# Designing a helical minibinder against a DUF6036 protein

The target was a DUF6036 domain-containing protein from Candidatus Schekmanbacteria, possibly a single domain of it.

Target sequence: MFYKVVFKKFNQKRVRYVVVGGLAVNLQGVPRFTKDIDIIIDMEEKNIVKCIEALQTLHYKPRVPVNPFDFAKADIRERWVREKKMIVFSFFDAKEPFWEIDIVMQQKIPFDKIQKSVEYVKSEGIKIPVISIDNLILMKKEALRKQDVSDIESLKKLKRIRKNDKKKKK

Starting binder, 84 residues: NPEEEYKEIEKKIEEEIEKIAEKARERYLEELEEAPEKGGSSEEYEEINAIFSAIMDILEEIFRELMRELQKLEKKKQKEEENQ

This is the structural model for those sequences.
Amino acid sequence: MFYKVVFKKFNQKRVRYVVVGGLAVNLQGVPRFTKDIDIIIDMEEKNIVKCIEALQTLHYKPRVPVNPFDFAKADIRERWVREKKMIVFSFFDAKEPFWEIDIVMQQKIPFDKIQKSVEYVKSEGIKIPVISIDNLILMKKEALRKQDVSDIESLKKLKRIRKNDKKKKK
Amino acid sequence: NPEEEYKEIEKKIEEEIEKIAEKARERYLEELEEAPEKGGSSEEYEEINAIFSAIMDILEEIFRELMRELQKLEKKKQKEEENQ
Repeated sequence: MFYKVVFKKFNQKRVRYVVVGGLAVNLQGVPRFTKDIDIIIDMEEKNIVKCIEALQTLHYKPRVPVNPFDFAKADIRERWVREKKMIVFSFFDAKEPFWEIDIVMQQKIPFDKIQKSVEYVKSEGIKIPVISIDNLILMKKEALRKQDVSDIESLKKLKRIRKNDKKKKK
Repeated sequence: NPEEEYKEIEKKIEEEIEKIAEKARERYLEELEEAPEKGGSSEEYEEINAIFSAIMDILEEIFRELMRELQKLEKKKQKEEENQ
């Protein structure tokens, strides 16, 4: 499990985050190859600082040549979105650079609303906050890349299976 | 330049692994549709999911081992060029 070290550190530092993207599809129980970690975080300045400090402890560096703590400044973040067209703020492992963590900068659903329906997945003793299937489908409909269509189909089938299991048990 | 050569190889490996994963996902969706839709059981879906989850785990492990081996080769080649 390639994400164990990252999420263990985030939990130790009490970072407020939610796993999204392809890894969330996988953690929800859909067979899905994924090599990256996609997260959303609470964009409160103190939480962003905790997140970046955790990443630095793990030797992760920003993909773009910026001071990562500038991400905690809302006005600077907004300029990055507007002027650099930045969609995600990416970090890579300095020791093994093919490891990448993407912090999604813009999503239509507010973090607090996503947090309320978070599903916790326990993996190798680590409690991982994962976006709900419904909110994951909503996020993927916004992007609508080829992989997103396949993910949406798989997630919809999973929901039907879980709904049918509830009916059978009654 | 070796750094650029290895980056191109890494990108190609990633692309080929992702192609295989996409093909496995297409087969997974076909298996889900071919399972009895009328009265299909969660045990049947769990078995299909277990098989394809194992396939995806193997692909992930292969990808990571290939990337590690490529980084070792790149580092070795850079060291050899510095000694010349």

The site comprised the target's Gly29–Lys35 loop, flanked by a patch around Phe98 and Trp99 and a helical stretch from Ser150 to Lys169. All structures and binding outcomes here were computed, not measured. Each step edited the best binder so far, called the parent sequence.

## The binder's loop and helices

Step 1 evaluated Gly39→Glu, and the resulting binder was predicted to bind about as tightly as the parent sequence. Both residues only grazed target Lys168 from the binder's loop, and the new carboxylate formed no salt bridge. The edit was not retained.

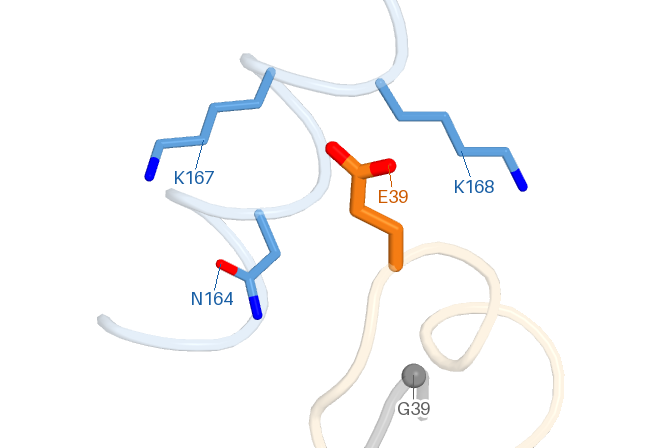
Gly39→Glu near target Asn164, Lys167 and Lys168, with the old residue gray, the new one orange and the target blue. In every panel, a dashed line is a polar contact in that particular model; only those that persist from model to model count as bonds in the text.

In step 2, Arg25→Lys/Tyr28→Ile/Arg64→Lys/Glu74→Tyr was predicted to be roughly affinity-preserving and was not kept. On helix 1, Lys25 lacked arginine's salt bridge to target Asp151 but still hydrogen-bonded to target Ser150 and Ser154, while Ile28 maintained packing on target Pro31. On helix 2, Lys64 kept target Trp99 but lost Phe98, and position 74 remained outside the interface.

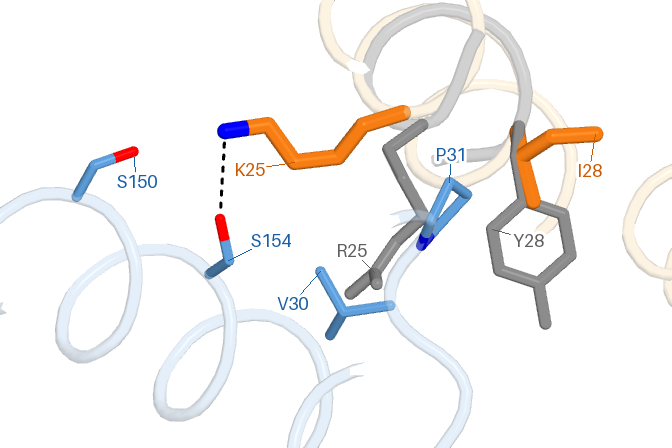
Arg25→Lys and Tyr28→Ile with target Val30, Pro31, Ser150 and Ser154.

For Glu33→Trp/Gly40→Glu/Ser42→His/Met56→Gln, step 3, the prediction was severely impaired binding. No reliable pose emerged, and the edits were discarded. Met56 had covered target Pro31, Arg32 and Phe33, and Ser42 had hydrogen-bonded to target Asp165, whereas the other two positions were peripheral. Polar glutamine may have suited that largely nonpolar surface poorly, but its effect was not isolated.

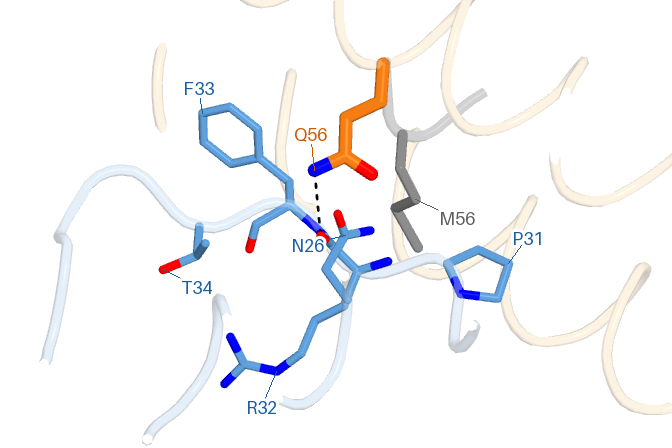
Met56→Gln with target Asn26, Pro31, Arg32, Phe33 and Thr34.

In step 4, the Met67→Asp variant's predicted engagement with the target faded sharply, and it was dropped. Both helix 2 side chains lay against target Phe98. A carboxylate there probably paid for shedding water without gaining a polar partner.

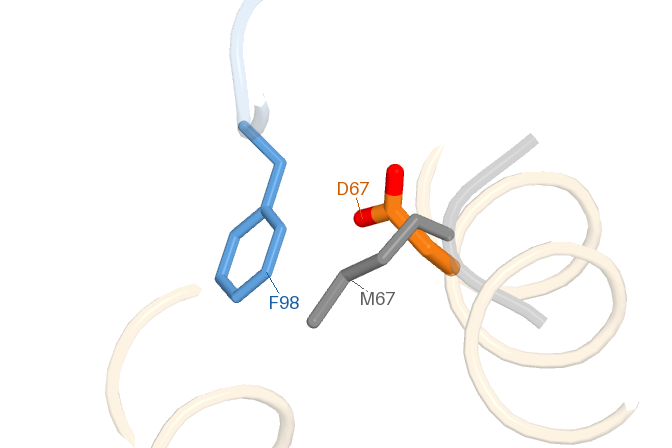
Met67→Asp beside target Phe98.

## Contacts along the target's helical stretch

Step 5 evaluated Tyr45→Trp, giving a binder expected to hold about as tightly as the parent sequence. Either ring packed on target Ile161 from helix 2, and the larger indole found no additional partner. Tyrosine stayed.

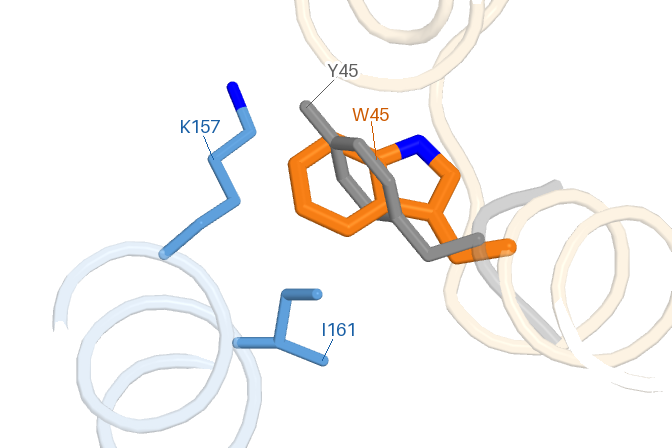
Tyr45→Trp with target Lys157 and Ile161.

In step 6, Glu18→Asp/Leu29→Met/Glu60→Lys was predicted to be strongly affinity-lowering and was set aside. The pose shifted. Met29 exchanged target Ser154 for Val30, Lys157 and Leu158, but the shorter Asp18 nearly lost target Phe33, and Lys60 moved from target Phe2 and Phe33 to Phe98. Binder Met56 also left target Pro31 and Arg32, suggesting a weakened hold on the central loop.

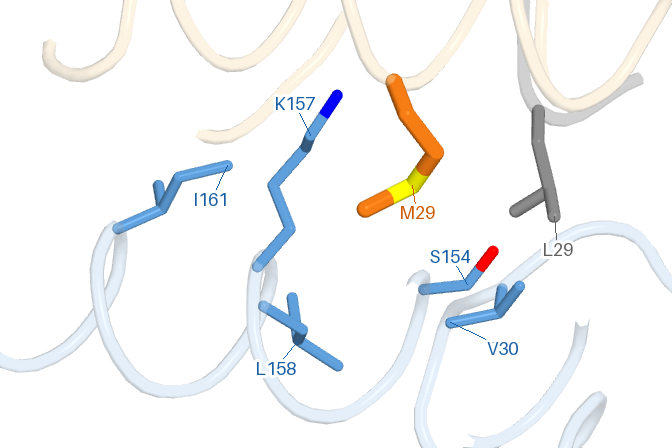
Leu29→Met with target Val30, Ser154, Lys157, Leu158 and Ile161.

## The aromatic patch and central loop

For Arg64→Asp, step 7, the prediction was improved binding, and this variant became the parent sequence. Arginine had lain across target Phe98 and Trp99; aspartate instead hydrogen-bonded to Trp99, despite the nearby like charge of target Glu96. Binder Ala24 also gained packing on target Pro31, and binder Glu60 a hydrogen bond to target Tyr3. The shorter side chain may have let the helices seat better.

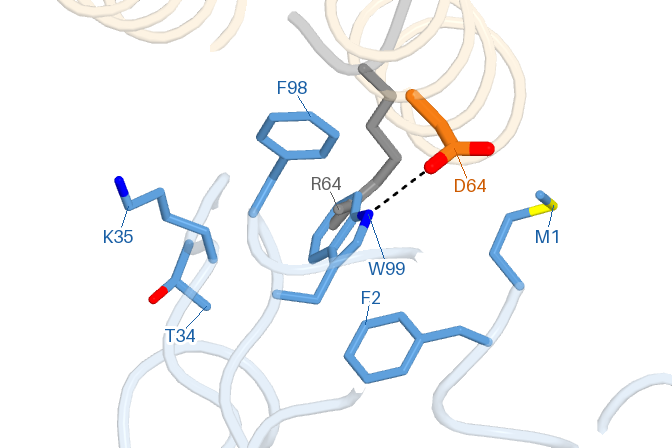
Arg64→Asp with target Met1, Phe2, Lys35, Phe98 and Trp99.

In step 8, the Tyr28→Phe variant's predicted engagement fell steeply, and it was not retained. Removing the hydroxyl eliminated a hydrogen bond to the backbone of target Gly29, and packing on target Val30 disappeared. Binder Ala24, Arg25 and Met56 also lost contacts with this loop. The hydroxyl may have positioned the bulky ring, although isoleucine had been tolerated without one in step 2.

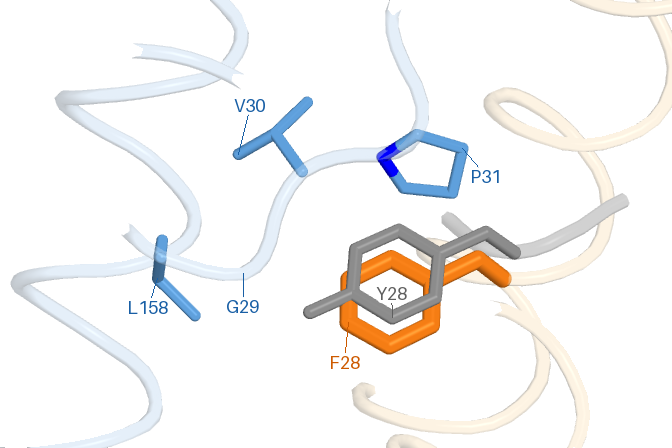
Tyr28→Phe with target Gly29, Val30, Pro31 and Leu158.

Step 9 evaluated Glu18→Ile/Arg25→Tyr/Ser42→Asp, yielding a much looser predicted binder than the parent sequence, which was kept. Arg25 had linked target Pro31, Ser150, Asp151 and Ser154 through polar contacts. Tyr25 instead met target Glu96 and Phe98 in a different pose, while Ile18 and Asp42 contributed little contact. Losing the arginine network plausibly displaced the binder, though the edits were not separated.

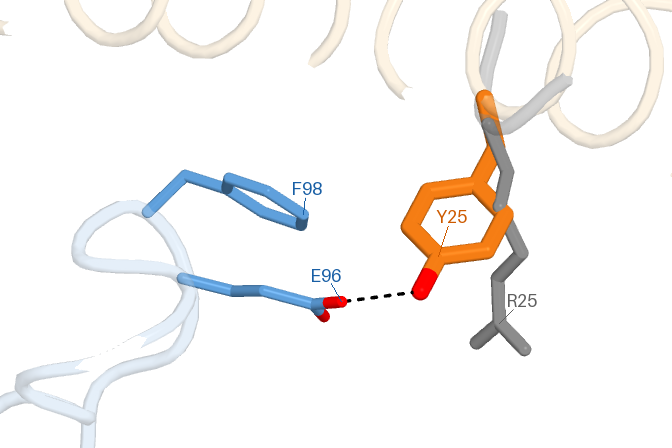
Arg25→Tyr with target Glu96 and Phe98.

In step 10, Ile17→Met/Tyr28→Met/Leu29→Phe/Tyr45→Leu was predicted to be affinity-enhancing, and all four edits were carried forward. Leu29 had by then only skimmed the target, whereas Phe29 packed against target Val30, Ser154, Lys157, Leu158 and Ile161. Met17 preserved contact with target Phe33, Met28 held target Pro31 without tyrosine's hydrogen bond, and Leu45 moved from target Ile161 to Asp165. The broad nonpolar burial of Phe29 was a plausible but unisolated contributor.

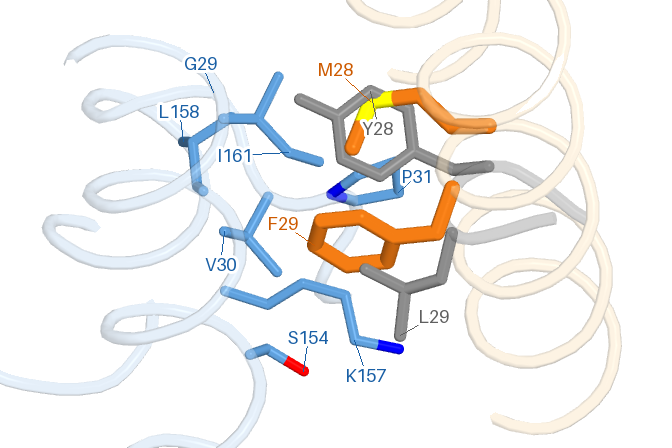
Leu29→Phe and Tyr28→Met with target Val30, Pro31, Ser154, Lys157, Leu158 and Ile161.

## Both flanks of the central loop

For Arg25→Leu/Phe29→Asn/Pro36→Lys/Asp64→Leu, step 11, the prediction was greatly impaired binding, and the variant was discarded. In a shifted pose, Leu25 could not replace arginine's hydrogen bond to the target Pro31 backbone, and small, polar Asn29 made no stable contact. Lys36 found no partner, while Leu64 kept target Trp99 but lost Met1. Helix 1 appeared to have lost much of its anchorage.

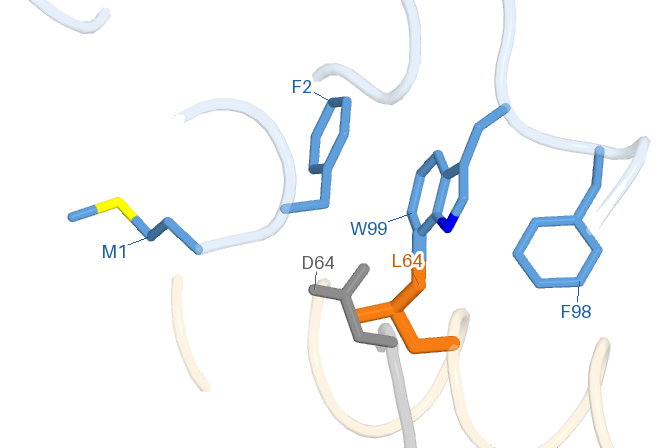
Asp64→Leu with target Met1, Phe2, Phe98 and Trp99.

In step 12, the predicted engagement of Arg25→Glu/Ser42→Ala/Phe52→Ile/Phe63→Tyr weakened, so the parent sequence stood. Glu25 formed a salt bridge with target Arg32, Ile52 packed on target Pro31, and Tyr63 hydrogen-bonded to the target Phe98 backbone. These gains apparently did not offset the losses: hydrogen bonds from position 25 to the target Pro31 backbone and from position 42 to target Asp165, and packing of position 63 on target Lys35.

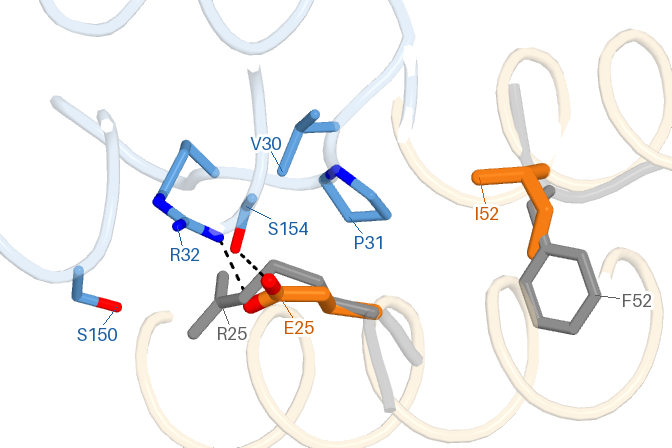
Arg25→Glu and Phe52→Ile with target Val30, Pro31, Arg32, Ser150 and Ser154.

Step 13 evaluated Pro36→Glu/Glu60→Phe/Arg68→Lys, producing a tighter predicted binder that became the parent sequence. Position 60 gave up hydrogen bonds to target Tyr3 and Asn26, and its new ring packed on target Met1, Phe2 and Phe33, a cluster chemically suited to an aromatic partner. Glu36 added a hydrogen bond to target Asn164, and Lys68 maintained the salt bridge to target Glu96. Any of the three could have contributed.

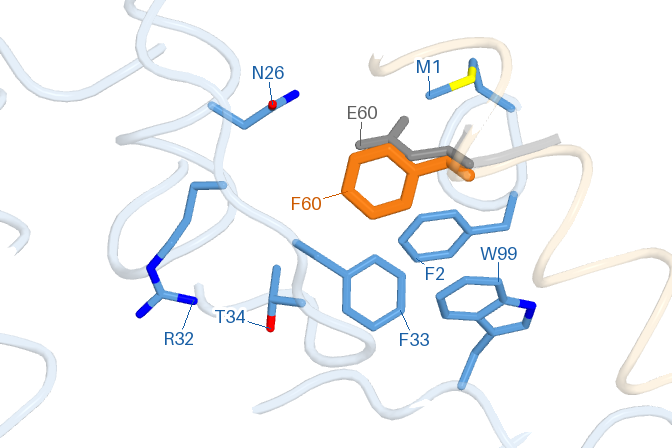
Glu60→Phe with target Met1, Phe2, Asn26, Phe33 and Trp99.

In step 14, Met17→Leu/Phe29→Thr/Phe60→Val was predicted to be strongly affinity-lowering and was dropped. Leu17 and Val60 retained their target partners, although valine offered less surface. Thr29 merely brushed target Lys157, where phenylalanine had packed broadly. Vacating that hydrophobic site was a likely cause, though the other edits could not be excluded.

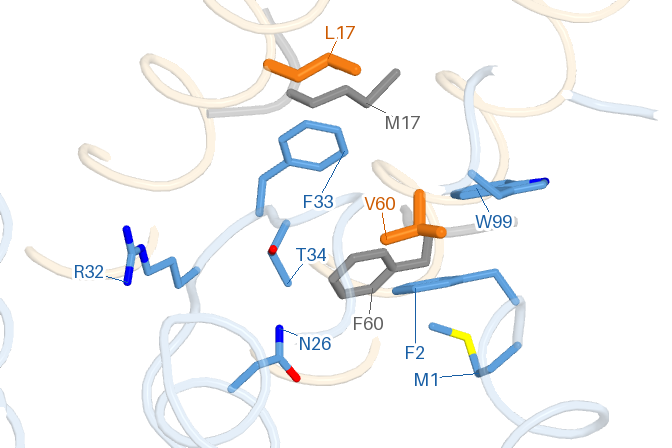
Phe60→Val and Met17→Leu with target Met1, Phe2, Phe33 and Trp99.

For Ala24→Phe/Met28→Tyr/Asp64→Asn/Met67→Ile, step 15, the prediction was essentially unaltered binding, and the edits were not adopted. Tyr28 restored the hydrogen bond to the target Gly29 backbone, but bulky Phe24 made less contact with target Pro31 than alanine had. Asn64 packed on target Trp99 without aspartate's hydrogen bond or its like-charge pairing with target Glu96, and Ile67 still covered target Phe98. Gains and losses may have cancelled.

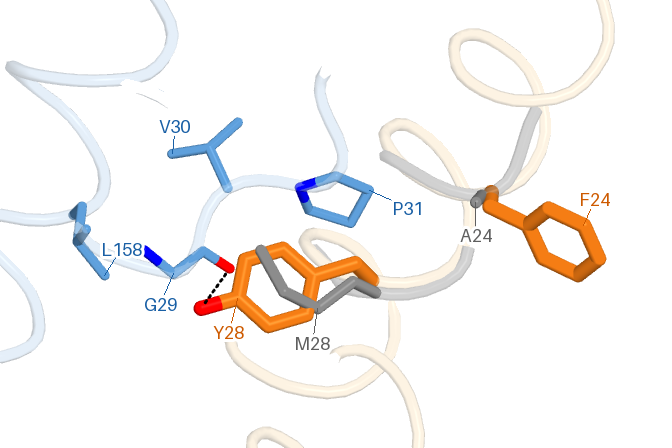
Met28→Tyr and Ala24→Phe with target Gly29, Val30, Pro31 and Leu158.

## The assembled interface

The best design came from step 13 and combined the edits of steps 7, 10 and 13. It was predicted to bind far better than the start, with a confidently modelled interface.

Final binder: NPEEEYKEIEKKIEEEMEKIAEKARERMFEELEEAEEKGGSSEELEEINAIFSAIMDILFEIFDELMKELQKLEKKKQKEEENQ

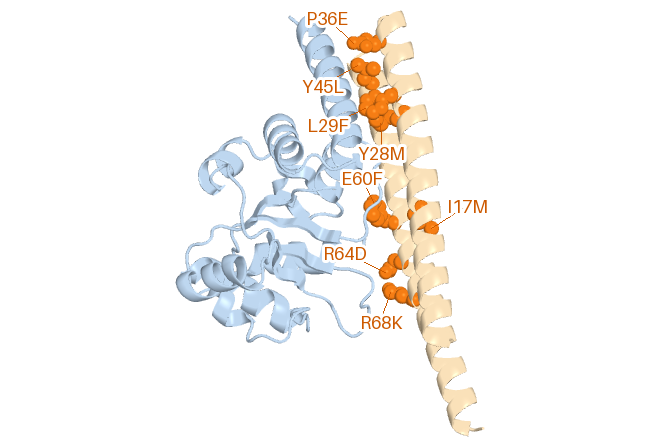
The final complex, with the target pale blue, the binder pale orange and side chains differing from the start as orange spheres.

The predictions favored nonpolar cover of target Pro31 and Phe33 by binder Met17, Ala21, Ala24, Met28, Met56 and Phe63. They also favored combinations containing Phe29, against target Val30, Leu158 and Ile161, and Phe60, against target Met1, Phe2 and Phe33. Binder position 67 suited a hydrophobic side chain on target Phe98.

Among polar residues, the predictions favored aspartate over arginine at binder position 64, beside target Trp99, with asparagine tolerated in combination. They favored a long basic residue at binder position 25, by the central loop. Binder Glu14 and Lys68 supplied salt bridges to target Lys35 and Glu96, and binder Ser42 hydrogen-bonded to target Asp165.

The clearest edits to avoid were Met67→Asp and Tyr28→Phe, each strongly disfavored alone. Small polar residues at binder position 29, glutamine at 56, lysine at 60 and nonbasic residues at 25 appeared only in disfavored combinations, so their individual costs remained uncertain.